Mutating an antibody Fv against an Aliidiomarina histidine kinase

Target, a histidine kinase from Aliidiomarina (possibly a single domain of it): MNSRNNQAIDWDLINQYRTLLGHDGLNDSIAMLQRVMPDYVVELKAAVVARDERTTRSQAHKIKGSCRSLGLMRVGEVMAWLEKEQWQWQEVDETVAAWPAQFEQDSALLTQG

Starting Fv, with heavy (HC) and light (LC) chains each numbered sequentially: VH: EVQLQESGPSLVKPSQTLSLTCSVTGDFVDFIIISWIRKFPGNKLEYMGYIAFSGKKYYHPSLKSRISITRDTSKNQYYLQLNSVTTEDTATYYCARLFGVYWGQGTSVTVSS VL: DIVLTQSPATLSVTPGDSVSLSCRASQSESRDFHWYQQKSHESPRLLIKYTSKLDSGIPSRFSGSGSGTDFTLSINSVETEDFGMYFCQQLGKGGVTFGGGTKLEIK

Predicted structure:
């Protein structure tokens, strides 16, 4: 478990989005992230299977940016670790296998507000 | 760690279209919301509109007949077009993240014959 | 249509003074209120979000307060780096608007 942040969501950022975009605009943005993330994860997993470190780190950077843009801080920090830290491939295997469930849990909180 | 840089002409003739580019680099580039804001001579600020990463747009009602905000996600560039300009459109134009969390350096535009 | 009226337009102070800048909204409906600083030859930067929360890296001598239609930015013991323009901003029903600004200048 590599999460260092017990705050799942940056609610200040989400409130800024709700004010600026309205309820429907925020929900559309969350739905778009949820729609694209499975494909991002497939690309990440393919790079991990191939032990392609450069592509693994670049895909982690992409997923991190997408998560943080909608205030998904806990799952974004995991991708920051994958992007920038020193790790072993066994750690990466375990982390990437567990990550999608945490993403679904945290992103579901955005639609409850 | 988001950087925003405006570019475009510094002089535009009345009745022409003002076209500006905001180039975005750094974290948050995949799912960013970009606003355009201008500052008139005399230090008055006007919020012009935004484009969200879903493609949803908002335009200030006073500008909606003349303004277009668009983007090219492959280049991480965001565009402002303002049609049929007059001398009253002379201002410094900024792109900003969200409602003004981060601002570009601004670009001065003079509308003059 | 929300109008934000900032006062005073210009405030001349000596470093070390404590000051308050006013922003009054034309309607009392729920709004997000933010404050920005713009120094000469710089872009605006966010100081205070949601009426009273300091943005990251902003010195604690800045504070914000208010409710309803009346909002205040306070600077406890003004420093020479604080001179410049200050703008309030509201987001909410009626869109996004800025106040006319207050210039904080050295006496």
């Amino acid at each position: 478990m590599n999460s260092r942040n017990n705050q799942a969501i940056d609610w200040d950022l989400i409130n800024q989005y709700r004010t600026l975009l309205g309820h429907d605009g925020l929900n559309d943005s969350i739905a778009m992230l949820q729609r694209v993330m499975p494909d991002y994860v497939v690309e990440l997993k393919a790079a991990v299977v191939a032990r392609d470190e450069r592509t693994t780190r670049s895909q982690a950077h992409k997923i991190k940016g997408s998560c943080r843009s909608l205030g998904l801080m806990r799952v974004g920090e995991v991708m920051a670790w994958l992007e920038k830290e020193q790790w072993q491939w066994q750690e990466v295997d375990e982390t990437v296998a567990a990550w999608p469930a945490q993403f679904e849990q945290d992103s579901a909180l955005l639609t409850q507000g | 760690e988001v950087q925003l840089q405006e570019s475009g002409p510094s002089l535009v003739k009345p009745s022409q279209t003002l076209s500006l580019t905001c180039s975005v680099t750094g974290d948050f580039v995949d799912f960013i919301i970009i606003s355009w804001i201008r500052k008139f001579p005399g230090n008055k600020l006007e919020y012009m509109g935004y484009i969200a990463f879903s493609g949803k747009k908002y335009y200030h009602p006073s500008l909606k007949s003349r303004i277009s905000i668009t983007r090219d996600t492959s280049k991480n560039q965001y565009y402002l077009q303002l049609n049929s300009v007059t001398t009253e459109d002379t201002a410094t134009y900024y792109c900003a993240r969200l409602f003004g969390v981060y601002w570009g350096q601004g670009t001065s535009v003079t509308v003059s014959s | 249509d929300i109008v934000l009226t900032q006062s005073p337009a210009t405030l001349s102070v000596t470093p070390g003074d404590s000051v308050s800048l006013s922003c009054r909204a034309s309607q009392s409906e729920s709004r997000d209120f933010h404050w920005y600083q713009q120094k000469s030859h710089e872009s605006p930067r966010l100081l205070i979000k949601y009426t009273s929360k300091l943005d990251s890296g902003i010195p604690s001598r800045f504070s914000g307060s208010g409710s309803g239609t009346d909002f205040t930015l306070s600077i406890n013991s003004v420093e020479t780096e604080d001179f410049g323009m200050y703008f309030c901003q509201q987001l909410g029903k009626g869109g996004v608007t800025f106040g006319g600004g207050t210039k904080l200048e050295i006496k």

All structures and outcomes here are computed predictions, untested by experiment.

Trial 1. Problem: HC Phe99, in CDR-H3, rests against target Gln16. What does HC Phe99Gln do to predicted affinity? Solution: It leaves it about the same, and the mutation is not kept. The glutamine meets target Leu13 and hydrogen bonds to Tyr17, while HC Leu98 shifts from target Tyr17 to Leu20 and some other contacts lapse. Gains and losses seem to cancel.

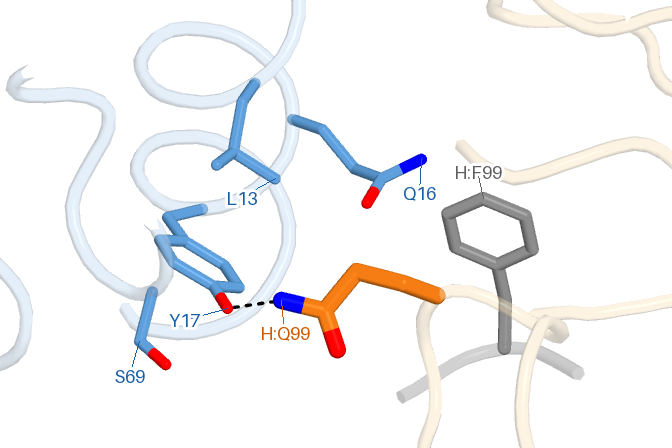
HC Phe99Gln near target Leu13, Gln16 and Tyr17, with the old binder overlaid on the new pose, the old side chain gray, the new one orange and target residues blue. Throughout, dashed lines are the polar contacts of just the one model drawn; some don't hold up in repeat predictions, and the text doesn't count them.

Trial 2. Problem: HC Phe31, in CDR-H1, nestles among target Met32, Leu33, Val36, Tyr40 and Ser66, and its backbone hydrogen bonds to Ser69. Can I order HC Phe31Tyr without worrying about losing binding? Solution: No, predicted binding drops sharply, so phenylalanine stays. The complex cannot be modelled reliably. This largely hydrophobic patch probably offers an added hydroxyl neither room nor a partner.

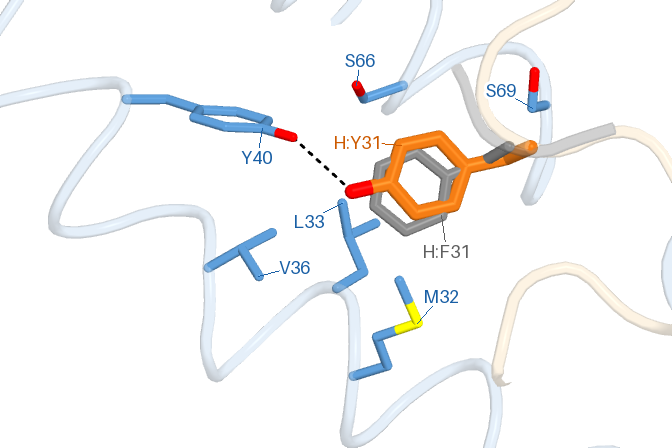
HC Phe31Tyr with target Met32, Leu33, Val36, Tyr40, Ser66 and Ser69.

Trial 3. Problem: HC Phe28, in CDR-H1, only grazes target Gly65 and Ser69. Would HC Phe28Tyr hurt the binder's grip? Solution: No, predicted binding holds steady, and the starting design stands. The tyrosine lies against target Gly65. A ring at the edge of the interface can apparently accommodate a hydroxyl.

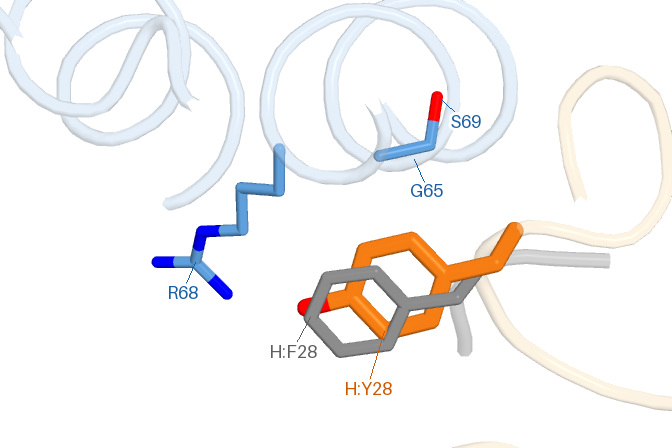
HC Phe28Tyr with target Gly65, Arg68 and Ser69.

Trial 4. Problem: HC Phe28 skims target Gly65 and Ser69, while HC Phe53, in CDR-H2, covers Ser29, Met32 and Leu70. What does HC Phe28Lys/Phe53Gln do to affinity? Solution: It is predicted to reduce it, and the pair is dropped. No dependable pose emerges. Replacing both rings with flexible polar side chains may cost hydrophobic packing, but this trial cannot divide the blame.

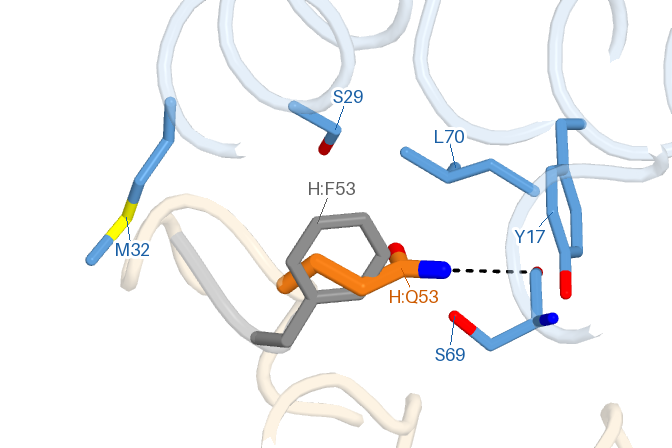
HC Phe53Gln with target Ser29, Met32 and Leu70.

Trial 5. Problem: HC Tyr50, in CDR-H2, leans on target Leu20 and Leu21 and hydrogen bonds to the Leu20 backbone. Can I order HC Tyr50Phe without losing binding? Solution: Yes, binding is expected to hold steady, though the mutation is not adopted. The ring still meets both leucines, and new contacts include a salt bridge from HC Lys56 to target Asp28. The hydroxyl's bond appears dispensable.

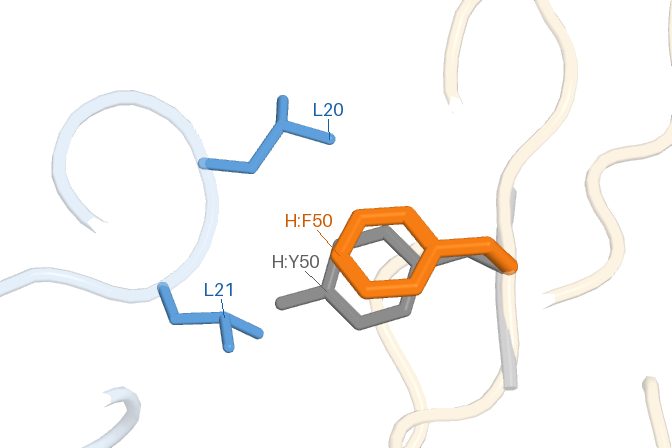
HC Tyr50Phe with target Leu20 and Leu21.

Trial 6. Problem: HC Phe28 brushes target Gly65 and Ser69, and HC Phe31 sits in the patch around Met32, Leu33 and Val36. Would HC Phe28Tyr/Phe31Tyr hurt the grip? Solution: Yes, it weakens predicted binding and is discarded. The binder's placement is uncertain. Given the single mutations in trials 2 and 3, HC Tyr31 is the likely cause.

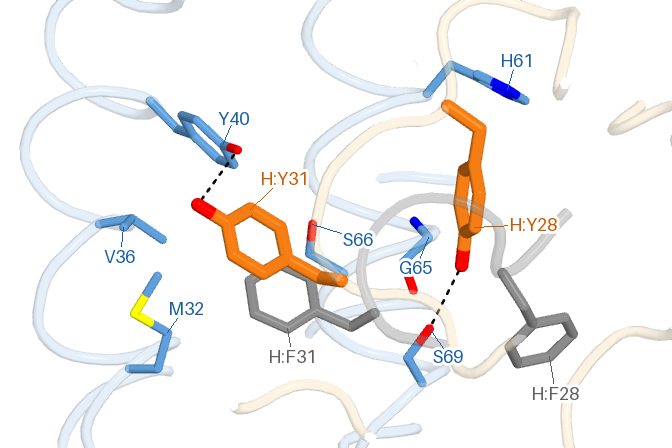
HC Phe28Tyr/Phe31Tyr with target Met32, Val36, Tyr40, Gly65 and Ser69.

Trial 7. Problem: HC Phe53 covers target Ser29, Met32 and Leu70, and its neighbour HC Ser54 just reaches Ser29 and Met32. What does HC Phe53Leu/Ser54Leu do to affinity? Solution: Predicted affinity falls, and neither mutation is kept. There is no trustworthy pose to inspect. Losing the flat ring, crowding the next position, or both could be responsible.

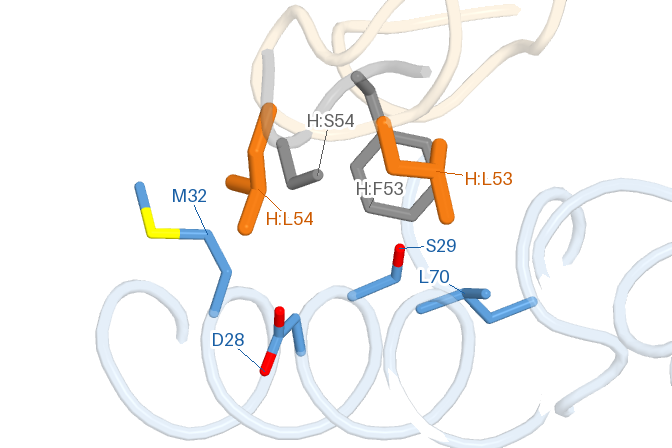
HC Phe53Leu/Ser54Leu with target Asp28, Ser29, Met32 and Leu70.

Trial 8. Problem: HC Phe28 grazes target Gly65 and Ser69, as HC Ser54 does Ser29 and Met32. Can I order HC Phe28Tyr/Ser54Thr without losing binding? Solution: Yes, predicted binding improves, making this the best design so far. The tyrosine lightly touches target Lys62, and the threonine settles against Asp28 and Ser29, although LC Tyr50 loses its bond to the target Asp12 backbone. The added methyl may fill a small gap. HC Phe28Tyr alone changes little, but HC Ser54Thr is untested alone, so credit goes to the pair.

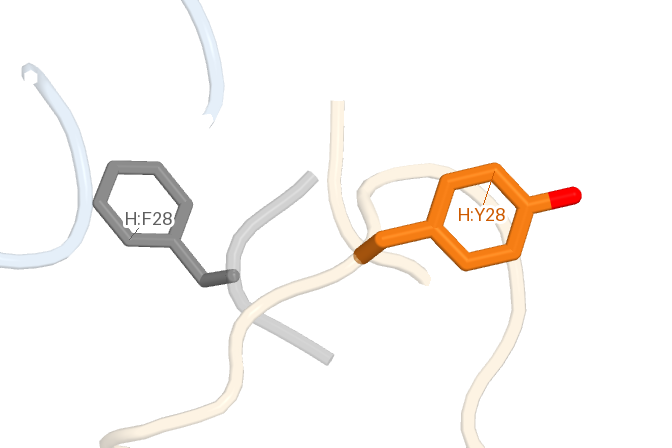
HC Phe28Tyr, with the old binder overlaid on the new pose and no target residue near enough to draw.

Trial 9. Problem: HC Tyr50 contacts target Leu20 and Leu21, and HC Phe99 contacts Gln16. Would HC Tyr50Lys/Phe99Leu hurt the grip? Solution: Yes, predicted binding is much weaker, and the pair is rejected. The pose is unreliable. Putting a charge against leucines is plausibly costly, though neither mutation is tested alone.

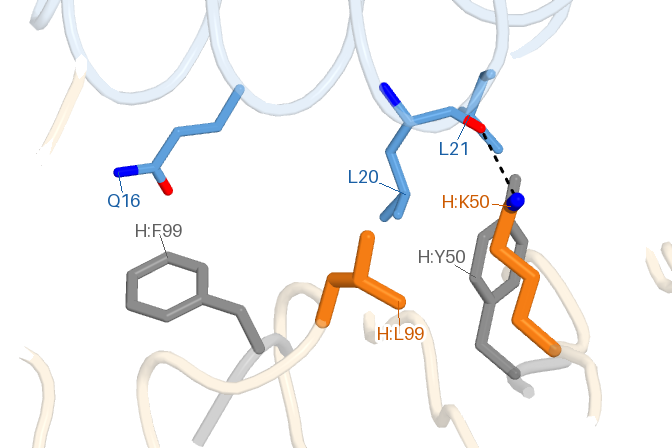
HC Tyr50Lys/Phe99Leu with target Gln16, Leu20 and Leu21.

Trial 10. Problem: HC Phe53 spans target Ser29, Met32 and Leu70. What does HC Phe53Gln alone do to affinity? Solution: It lowers predicted affinity, so the ring stays. The glutamine hydrogen bonds to target Ser29 but gives up Met32 and Leu70. Other contacts shift, with HC Phe31 leaving target Tyr40. A polar bond seems a poor trade for covering this hydrophobic surface.

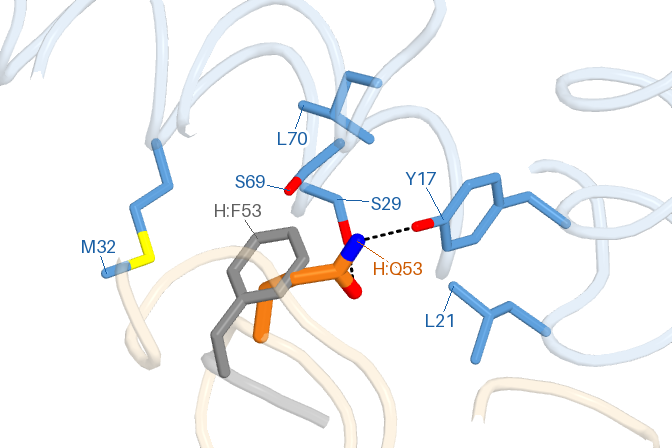
HC Phe53Gln with target Ser29, Met32, Ser69 and Leu70.

Trial 11. Problem: LC Lys53, in CDR-L2, forms a salt bridge with target Asp12. Can I order LC Lys53Arg without losing binding? Solution: Yes, predicted binding is about level, and lysine is retained. Arginine makes the same salt bridge, so either positive side chain seems to serve.

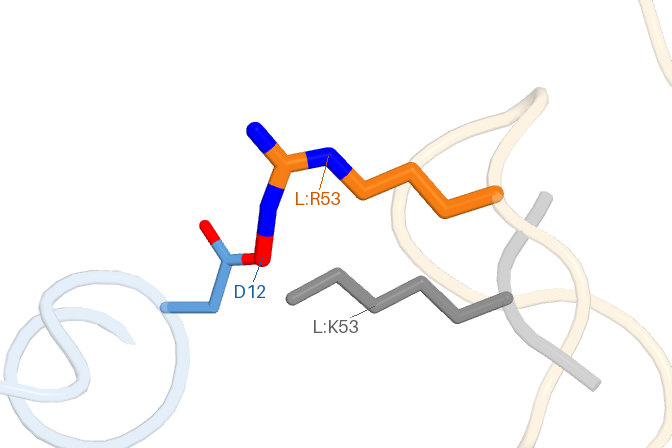
LC Lys53Arg with target Asp12.

Trial 12. Problem: HC Phe53 lies across target Ser29, Met32 and Leu70, while LC Arg31, in CDR-L1, grazes Thr19. Would HC Phe53Leu/LC Arg31Ser hurt the grip? Solution: Yes, binding is expected to weaken, and both are dropped. The leucine keeps target Ser29 and Leu70 but misses Met32, and the serine makes no lasting contact. HC Thr54 also leaves target Ser29. Leucine may lack the ring's reach, though the LC mutation could contribute.

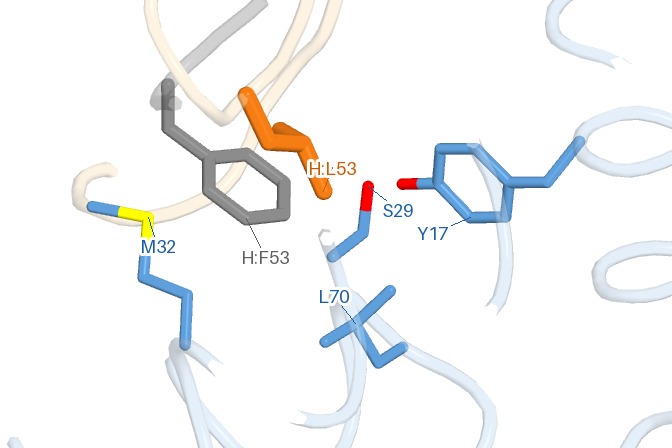
HC Phe53Leu with target Ser29, Met32 and Leu70.

Trial 13. Problem: LC His34, in CDR-L1, hydrogen bonds to target Gln16. What does LC His34Tyr do to affinity? Solution: Predicted affinity hardly moves, and histidine stays. The tyrosine rests against target Gln16 without the hydrogen bond, which suggests that packing can stand in for it.

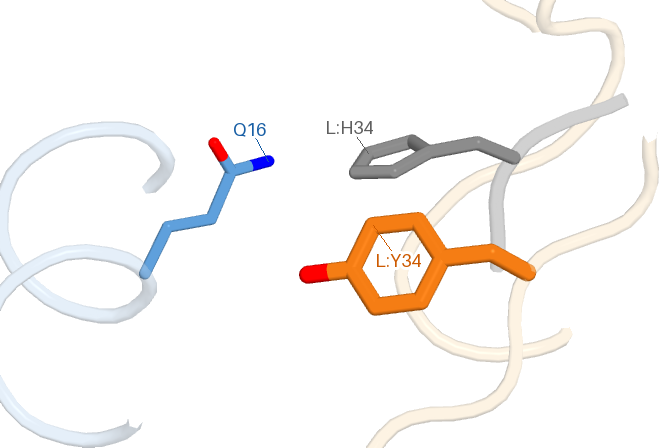
LC His34Tyr with target Gln16.

Trial 14. Problem: HC Ile33, in CDR-H1, touches target Tyr17, and HC Tyr50 meets Leu20 and Leu21, bonding to the Leu20 backbone. Can I order HC Ile33Val/Tyr50Pro without losing binding? Solution: Yes, modelled binding holds steady, but the pair is not carried forward. The valine contacts target Tyr17 and Leu21, the proline keeps only Leu21, and the HC Phe31 backbone gains a bond to target Tyr17. Smaller nonpolar residues appear adequate here, at least together.

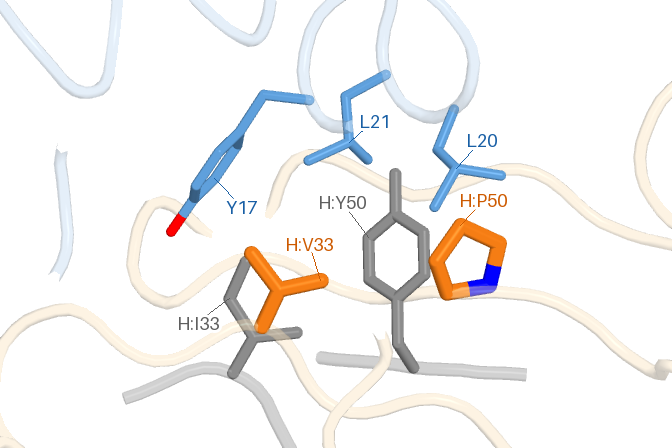
HC Ile33Val/Tyr50Pro with target Tyr17, Leu20 and Leu21.

Trial 15. Problem: HC Ile32, in CDR-H1, has no consistent contact with the target. Would HC Ile32Trp hurt the grip? Solution: No, it improves predicted binding and gives the best design so far. The tryptophan hydrogen bonds to target Ser69. HC Arg97 gains a bond to the Ser69 backbone and the HC Phe31 backbone one to target Tyr17, while contacts with target His61 and Tyr40 lapse. The larger side chain may help by reaching the target or by reseating the loop.

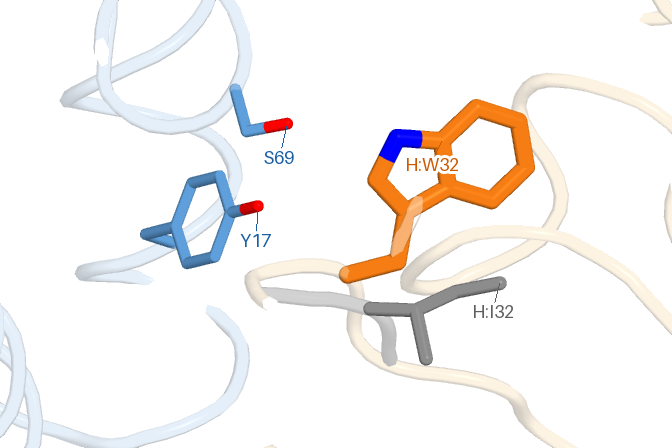
HC Ile32Trp with target Tyr17 and Ser69.

Trial 16. Problem: HC Leu98, in CDR-H3, touches target Gln16, Tyr17 and Leu20, and LC Asp32, in CDR-L1, touches and hydrogen bonds to Thr19. What does HC Leu98Phe/LC Asp32Tyr do to affinity? Solution: It raises predicted affinity greatly, and this becomes the best design so far. The phenylalanine keeps the leucine's contacts and adds target Leu13. The tyrosine lies against target Asp12 and Gln16, hydrogen bonding to Asp12. CDR-H1 regains target His61 and Tyr40, though HC Trp32 loses its bond to target Ser69. The rings probably cover this helix more fully, but their separate contributions are unknown.

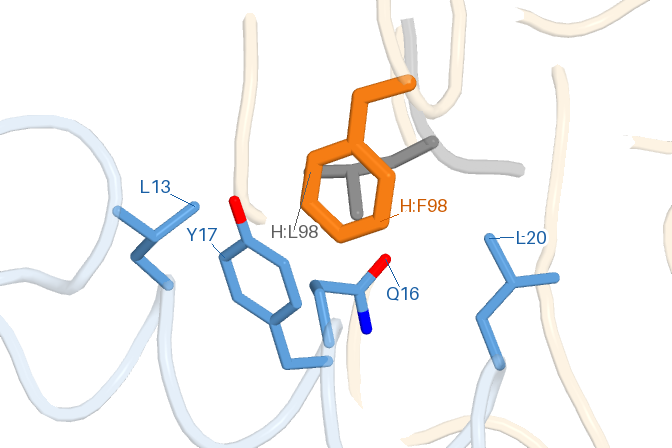
HC Leu98Phe with target Leu13, Gln16, Tyr17 and Leu20.

Trial 17. Problem: HC Tyr28 now rests on target His61 and Lys62. Can I order HC Tyr28Lys without losing binding? Solution: No, predicted binding drops steeply, so tyrosine stays. The lysine only brushes target Lys62, while HC Thr54 leaves target Asp28 and LC Tyr32 no longer packs against target Asp12. Losing the ring and bringing like charges together may unsettle the wider interface.

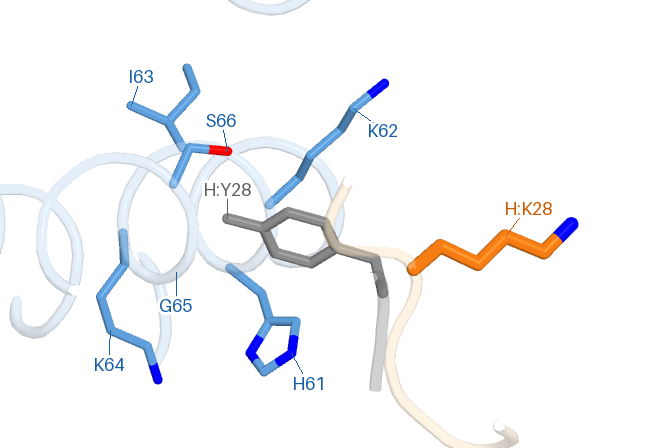
HC Tyr28Lys with target residues His61 through Ser66.

The best design overall comes from trial 16 and carries HC Phe28Tyr/Ile32Trp/Ser54Thr/Leu98Phe and LC Asp32Tyr. It is predicted to bind far better than the start, with a confidently modelled interface.

Final sequence: VH: EVQLQESGPSLVKPSQTLSLTCSVTGDYVDFWIISWIRKFPGNKLEYMGYIAFTGKKYYHPSLKSRISITRDTSKNQYYLQLNSVTTEDTATYYCARFFGVYWGQGTSVTVSS VL: DIVLTQSPATLSVTPGDSVSLSCRASQSESRYFHWYQQKSHESPRLLIKYTSKLDSGIPSRFSGSGSGTDFTLSINSVETEDFGMYFCQQLGKGGVTFGGGTKLEIK

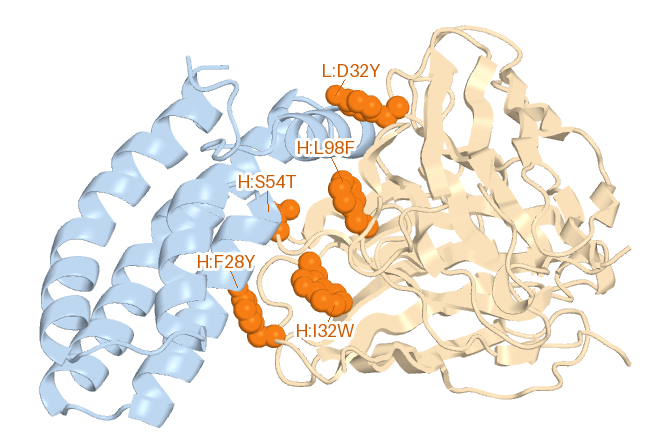
The whole final complex, with the target pale blue, the binder pale orange and side chains that differ from the start as orange spheres.

For this target, the predictions favor aromatic side chains laid across its helices. They favor phenylalanine at HC 31, against target Met32, Leu33, Val36, Tyr40 and Ser66, and at HC 53, over target Ser29, Met32 and Leu70. HC 28 suits a ring, with tyrosine meeting target His61 and Lys62, introduced alongside a threonine at HC 54 that fits against target Asp28 and Ser29. The largest predicted gain comes from pairing HC Phe98 with LC Tyr32 along the target helix from Asp12 to Leu20. Tryptophan is favored at HC 32, although its final contacts do not explain why.

There is more freedom at HC 33 and HC 50, where several side chains able to pack against target Tyr17, Leu20 or Leu21 serve, and at HC 99, LC 34 and LC 53. The predictions argue against tyrosine at HC 31, lysine at HC 28 and glutamine at HC 53. Leucine at HC 53 and lysine at HC 50 are also suspect, though each is seen only in combination.